The target is a DUF3168 domain-containing protein from Coriobacteriia.

Target sequence: MRLNAQAVVRAHLAAELPDAEVGVKVPNPRPPSFVLVQREGGSMKDAYRDGPGIGVTCWGQTEAKAYDLAERASRAMLSLERVPGVASVAEEALRSDPDPEDSSPRWYGSYTLVTYQINS

Starting minibinder sequence: DEKEEVSLFLYLILEKEGIDGEVLVDEDDNVWVVLGPNADPEQFAEALKKFGINNVQIMRIPSSYGRVVYIVAMPVKDVLKAIEELKKR

Structure prediction before any mutation:
């Protein structure tokens, strides 16, 4: 069974970021501090390894708060090697990404993982 | 539509058990339930057994602060079978 990297990242970030709500869909209304975890492509590297891409989007009430949350999310992402099934994580980008709907402060991080398949 | 039905069923079980969680249905016909921090995965697994869903995997996701988040994964087909059995009642 292929590891669901989105589920794993969502679980890990929820455990590491207790001051924010973490999810895979944006709730309505959106919480003031919220982290969205999205699968952003990637493909199998071989019969045993997957290379999923993960986007992490962090909203805050101010630009500084959104950045602080994203920076802490970045540290949590880079510690994913401690999680069973995750071999490595690389941060590809971390940038300001204001919400196109209402210009709410948010920061976006892009990550590439290497994961192992899990036995069923 | 089947993904929505699977999600709804699992959210109803979570609600009945008083367990926070988020349901993710993936492209490989598995469903992954990310439980809230400190939720008891064995409680959720036992509730699933009552509906004939026994082929589950439990993953433990630790944190820097000693908090643990569990993921419970199962085949979509097992959930669909449970839903069909419930509809016969």

Every structure and every effect on binding described here is a computational prediction, not a measurement.

Introducing V34W into the binder sharply lowers its predicted affinity for the target. V34 sits on the binder's second strand, where it rests against A7, R10 and A11 of a target helix. With tryptophan there, the complex cannot be modelled with confidence. Alanines make a helix face that a partner can approach closely, and the likely problem is that an indole ring does not fit the space that valine fills. The starting sequence remains the working design.

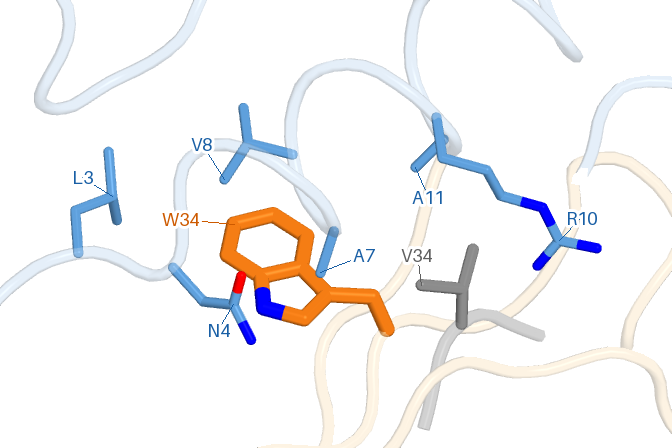
V34W beside target residues A7, R10 and A11, with the old side chain in gray, the new one in orange and the target's residues in blue. Dashes in these pictures mark polar contacts in a single prediction; a bond that most other predictions lack is treated as absent in the text.

It would seem that E22D+I61L+A73D leaves predicted affinity far lower. Binder E22, on the first strand, forms a salt bridge with target R10 and a hydrogen bond to the backbone of target V24. I61, on the third strand, lies against the target's A11, H12 and V83, while A73, on the fourth, only grazes target M1. The variant has no reliable bound structure. A shorter acid, a differently branched hydrophobe and a new charge could each do harm, and we cannot separate their effects. None is kept.

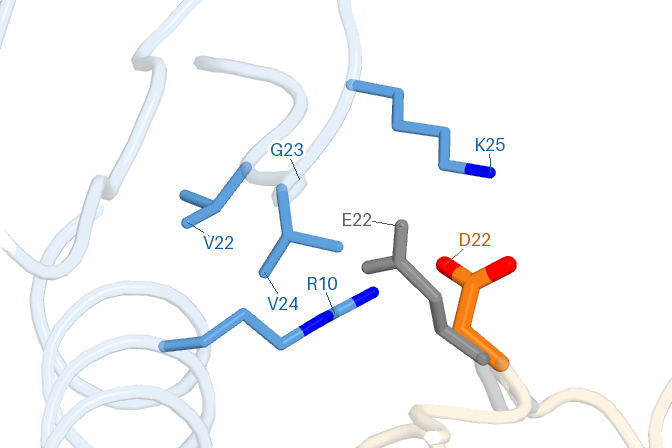
E22D, with the variant laid onto the earlier design's pose, near target R10, G23 and V24.

The Y65A variant is predicted to bind the target more strongly than the working design. The tyrosine, in a binder loop, only brushes target A15 and E16, and the alanine makes no lasting contact. The gains appear nearby: the backbone of binder P62 now hydrogen bonds to target H12, and binder V69 reaches target A14. Removing a bulky ring that contributes little may let this part of the binder settle against the helix. Y65A enters the working design.

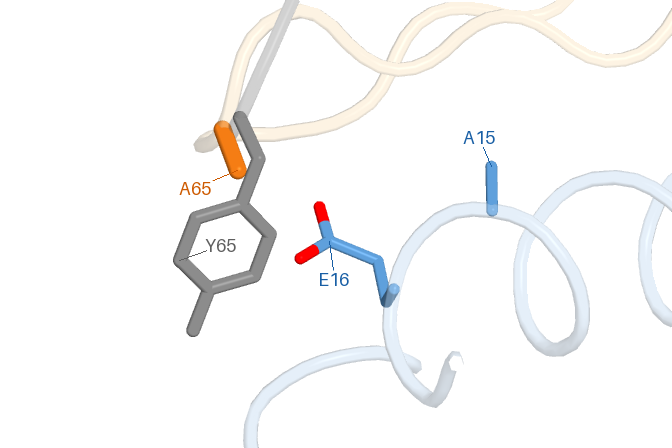
Y65A near target A15 and E16.

If R67F goes ahead, the working design is expected to remain the better binder by a wide margin. R67, on the binder's fourth strand, lies along target A15 and P18. Those nonpolar neighbors might seem to invite phenylalanine, yet no trustworthy complex emerges. Arginine offers a flexible hydrocarbon stem with a tip that is comfortable in water, and a rigid ring may be unable to follow the same path. R67 stays.

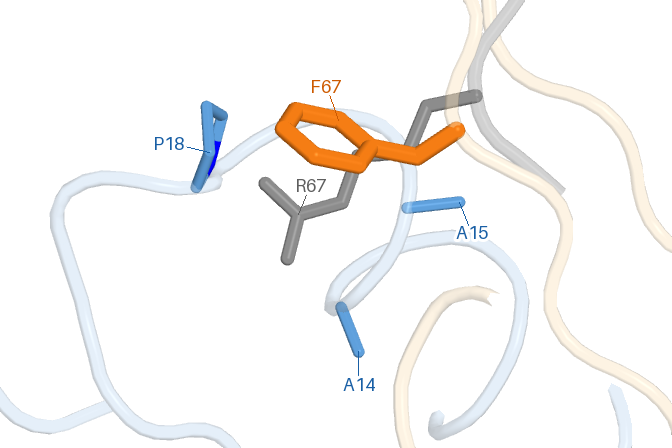
R67F beside target A14, A15 and P18.

Introducing L24I raises the binder's predicted affinity. On the first strand, the leucine touches target Q6, A7 and V24; the isoleucine keeps A7 and V24 but loses Q6 in this model. The contacts therefore do not explain the gain. One possibility is that isoleucine, which branches at its beta carbon and favors strands, steadies the backbone while remaining just as hydrophobic. L24I is carried forward.

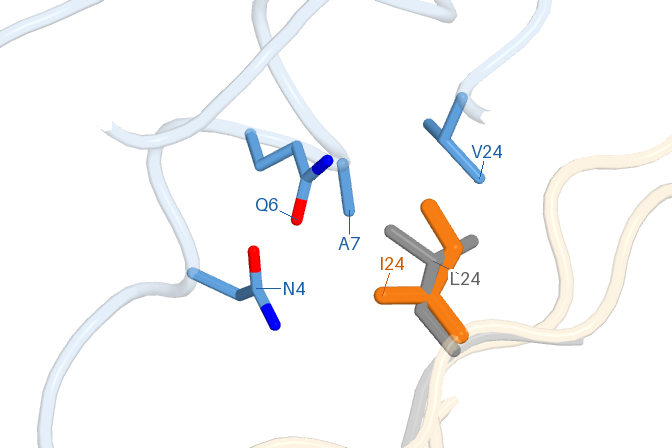
L24I among target Q6, A7 and V24.

It would seem that E22I+I24T+P62A leaves modelled affinity much lower. In the working design, binder E22 pairs with target R10 and meets the target at G23 and V24, binder I24 covers target A7 and V24, and the backbone of P62 bonds to target H12. The variant removes a charge, makes a hydrophobic contact more polar and loosens a backbone that proline restrains. It gives no dependable binding arrangement, and no single mutation can be blamed. All are dropped.

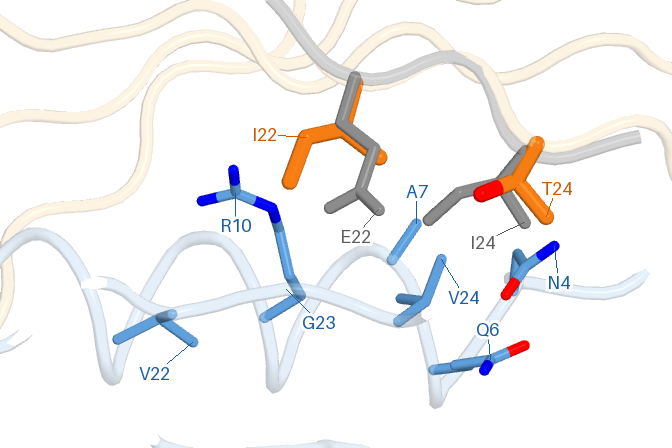
E22I and I24T, with the variant laid onto the earlier design's pose, near target A7, R10 and V24.

The V34N variant is predicted to bind far less strongly than the working design. Valine's contacts with target A7, R10 and A11 give way to a complex that cannot be placed with confidence. Asparagine is close to valine in size, but its amide needs hydrogen bond partners, which alanine methyl groups cannot supply. Taken with the tryptophan result, this suggests that binder position 34 must be both compact and nonpolar. Valine stays.

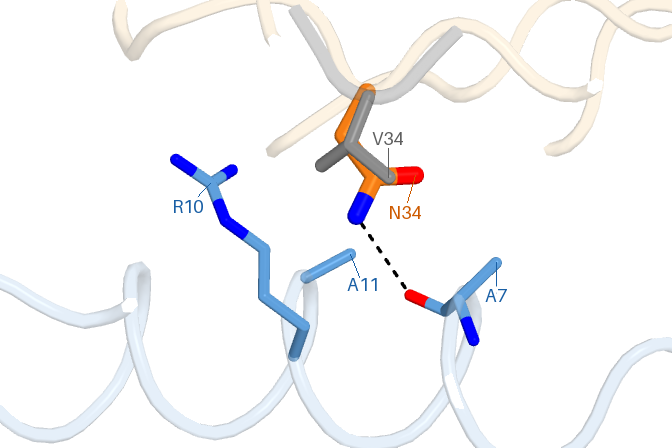
V34N facing target A7, R10 and A11.

If E22F goes ahead, the working design is predicted to be much the better binder. Here binder E22 changes alone, and again no credible complex results. Phenylalanine can neither form the salt bridge to target R10 nor accept a conventional hydrogen bond from the backbone of target V24. Since the variant containing aspartate also fares badly, glutamate's reach may matter along with its charge, although that variant carries other mutations. E22 is retained.

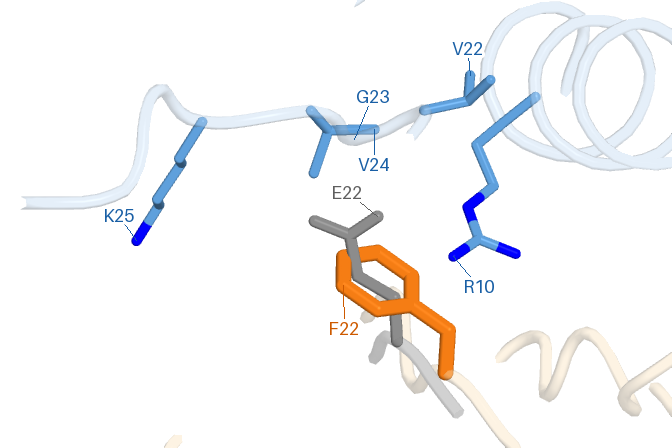
E22F near target R10, G23 and V24.

Introducing D20E keeps predicted affinity about the same. This position lies in a binder loop, and neither acid makes a persistent contact with the target. Lengthening a side chain while preserving its charge would be expected to matter little here. The working design keeps D20.

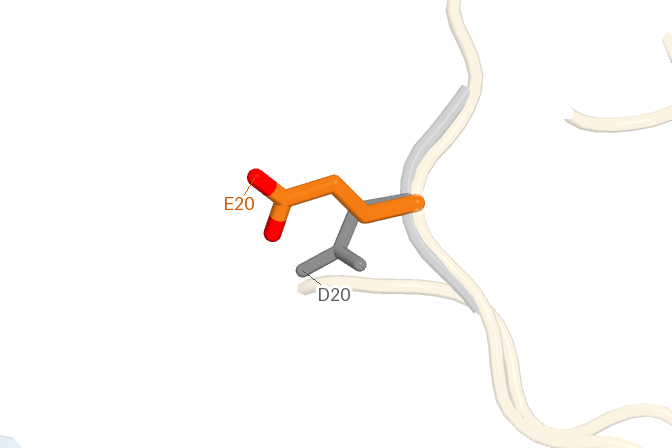
D20E, with no target residue close enough to be drawn.

It would seem that S64D leaves predicted affinity lower. S64, in a binder loop, hydrogen bonds to target E16 through both its backbone and its side chain. Aspartate preserves the backbone bond and gains a salt bridge to target R82, but it gives up the hydroxyl's bond and puts a negative charge beside E16. The new ion pair apparently does not repay those costs, so a new charge has to be judged against all its neighbors. Serine stays.

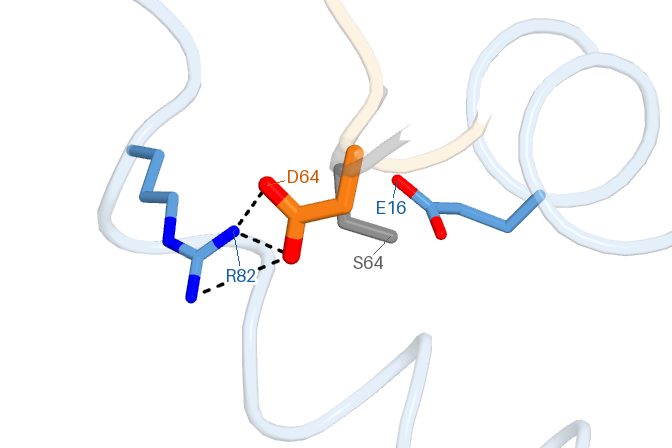
S64D with target E16 and R82.

The D26Q variant is modelled as binding less strongly than the working design. D26, on the binder's first strand, has only a marginal contact with target N4. Glutamine hydrogen bonds to target N4 and Q6, and binder A73 comes to rest on target M1, but the salt bridge between binder D28 and target R2 disappears. That loss may outweigh the additions, since exposed hydrogen bonds largely replace bonds already made with water. The mutation is not kept.

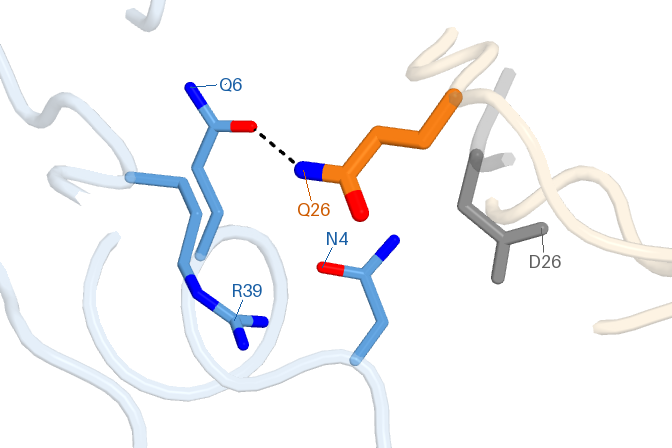
D26Q near target N4 and Q6.

If S64T goes ahead, the working design is expected to stay the stronger binder. Threonine preserves the backbone and side-chain hydrogen bonds to target E16 and adds close contact with the same residue, so the contacts offer no clear reason for the decline. Its branched side chain may suit the loop's conformation less well. With aspartate also unfavorable, the position appears to prefer a small, neutral, unbranched residue, and serine remains.

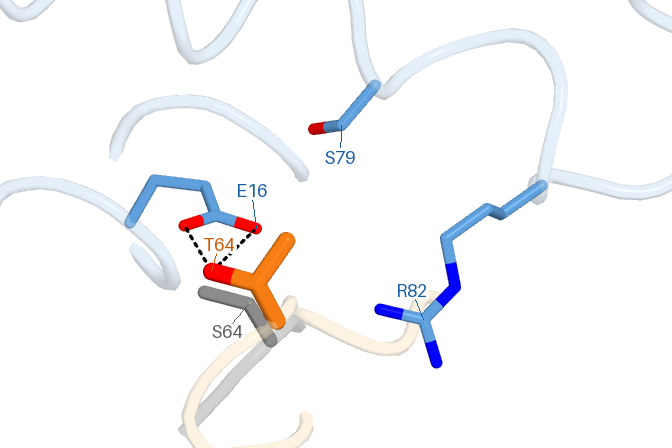
S64T near target E16, S79 and R82.

Introducing S7E+V31A+Q57L raises the binder's predicted affinity. S7, in the binder's first helix, has no stable contact with the target, whereas the glutamate forms a salt bridge with target K25. Position 31, on the second strand, makes no regular contact as either valine or alanine. On the third strand, Q57 lies against target M1, and the leucine instead meets target I118. The new ion pair and the hydrophobic pairing are both plausible sources of the gain, but neither is tested alone. All three mutations join the working design.

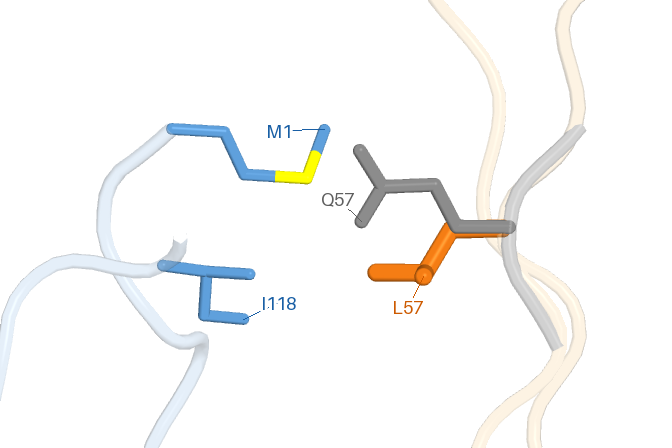
Q57L with target M1 and I118.

It would seem that F51Y leaves predicted affinity roughly where it was. The residue belongs to the binder's second helix, and neither ring engages the target consistently, so the added hydroxyl has no evident partner across the interface. F51 stays.

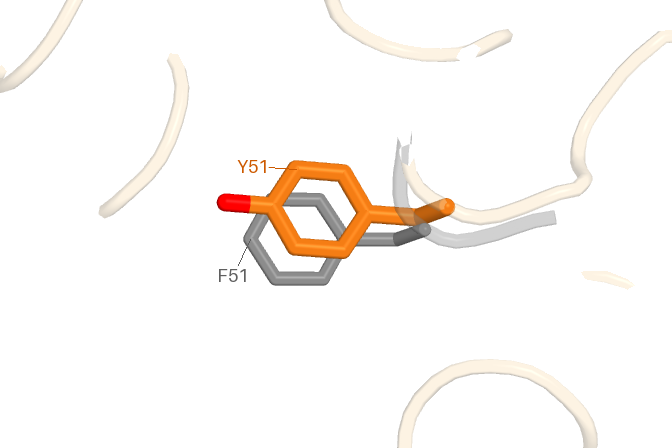
F51Y, with no target residue near enough to be shown.

The M59L variant is predicted to bind about as strongly as the working design. M59, on the binder's third strand, sits against target L3, while leucine makes only glancing contact with target L3 and I118. The site seems to tolerate either medium-sized hydrophobe, even with a looser fit. Methionine is retained.

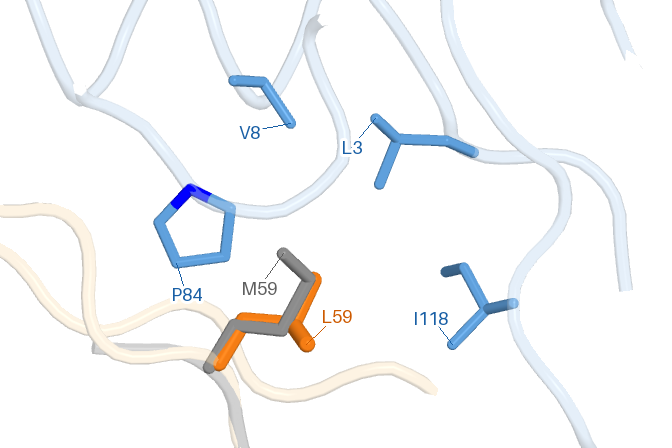
M59L near target L3 and I118.

If V34W goes ahead in the current working design, the unmutated form is predicted to bind far better. Valine still rests on target A7, R10 and A11, and tryptophan again yields no convincing complex. The mutations adopted elsewhere do not rescue it, which supports the idea of a local limit on size. V34 stays.

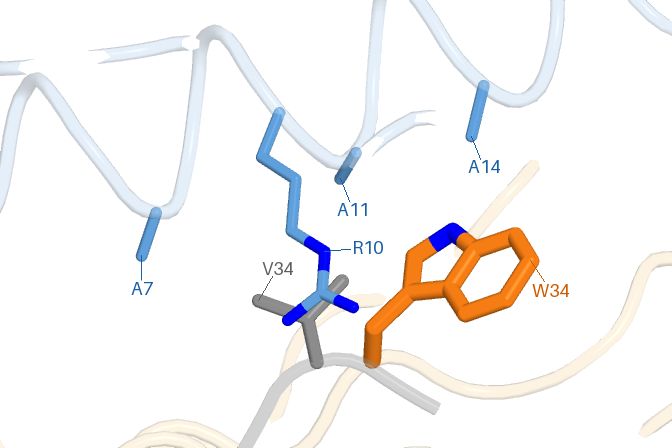
V34W beside target A7, R10, A11 and A14.

Introducing G36A+P37V+P41A keeps predicted affinity essentially unchanged. Binder G36 and P37 lie in a loop and P41 in the second helix, none in sustained contact with the target. Of the replacements, only V37 makes such a contact, with target A14. Binder R67 gains contact with target A15, but P62 loses its backbone bond to target H12 and V69 loses its contact with target A14. The gains and losses may simply cancel, and the mutations are not adopted.

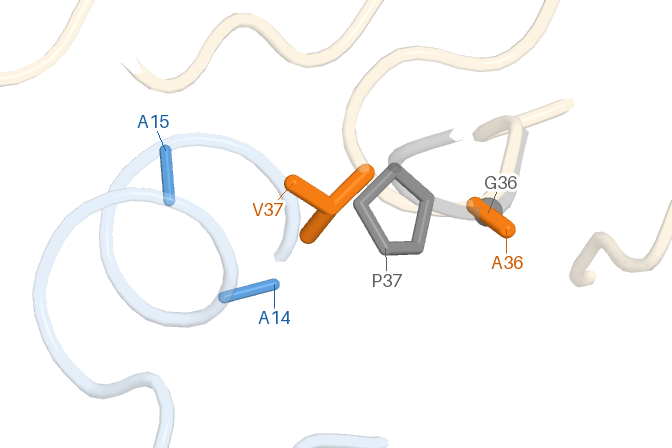
P37V and G36A near target A14 and A15.

The best design overall carries S7E+L24I+V31A+Q57L+Y65A. It is predicted to bind far better than the starting design, and its interface is modelled with confidence.

Final sequence: DEKEEVELFLYLILEKEGIDGEVIVDEDDNAWVVLGPNADPEQFAEALKKFGINNVLIMRIPSSAGRVVYIVAMPVKDVLKAIEELKKR

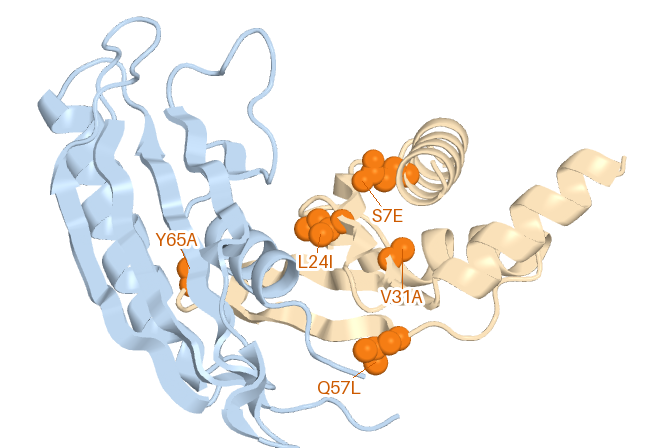
The whole final complex, with the target in pale blue, the binder in pale orange and the side chains that differ from the start as orange spheres.

For this target, the predictions favor a sheet of closely fitting nonpolar side chains laid over the helix face formed by A7, V8, A11, A14 and A15. Binder I24, V34, I61, V69 and I71 supply that surface, with isoleucine preferred to leucine at 24 and a compact hydrophobe needed at 34. Beside them, binder W32 covers target M1, L3, N4 and A7, L57 meets target I118, and position 59 accepts methionine or leucine near target L3.

Around this core, the predictions favor well-placed polar groups: glutamate at binder 22 for target R10 and the V24 backbone, serine at 64 for target E16, and flexible arginine at 67 by target A15 and P18. The favored design also pairs binder D28 with target R2 and binder E7 with target K25, and has a small residue at 65, which seems to help the P62 backbone reach target H12. They disfavor bulk or polarity at binder 34, phenylalanine at 22 or 67, an acid or a branched side chain at 64, and new hydrogen bonds that come at the cost of an existing salt bridge.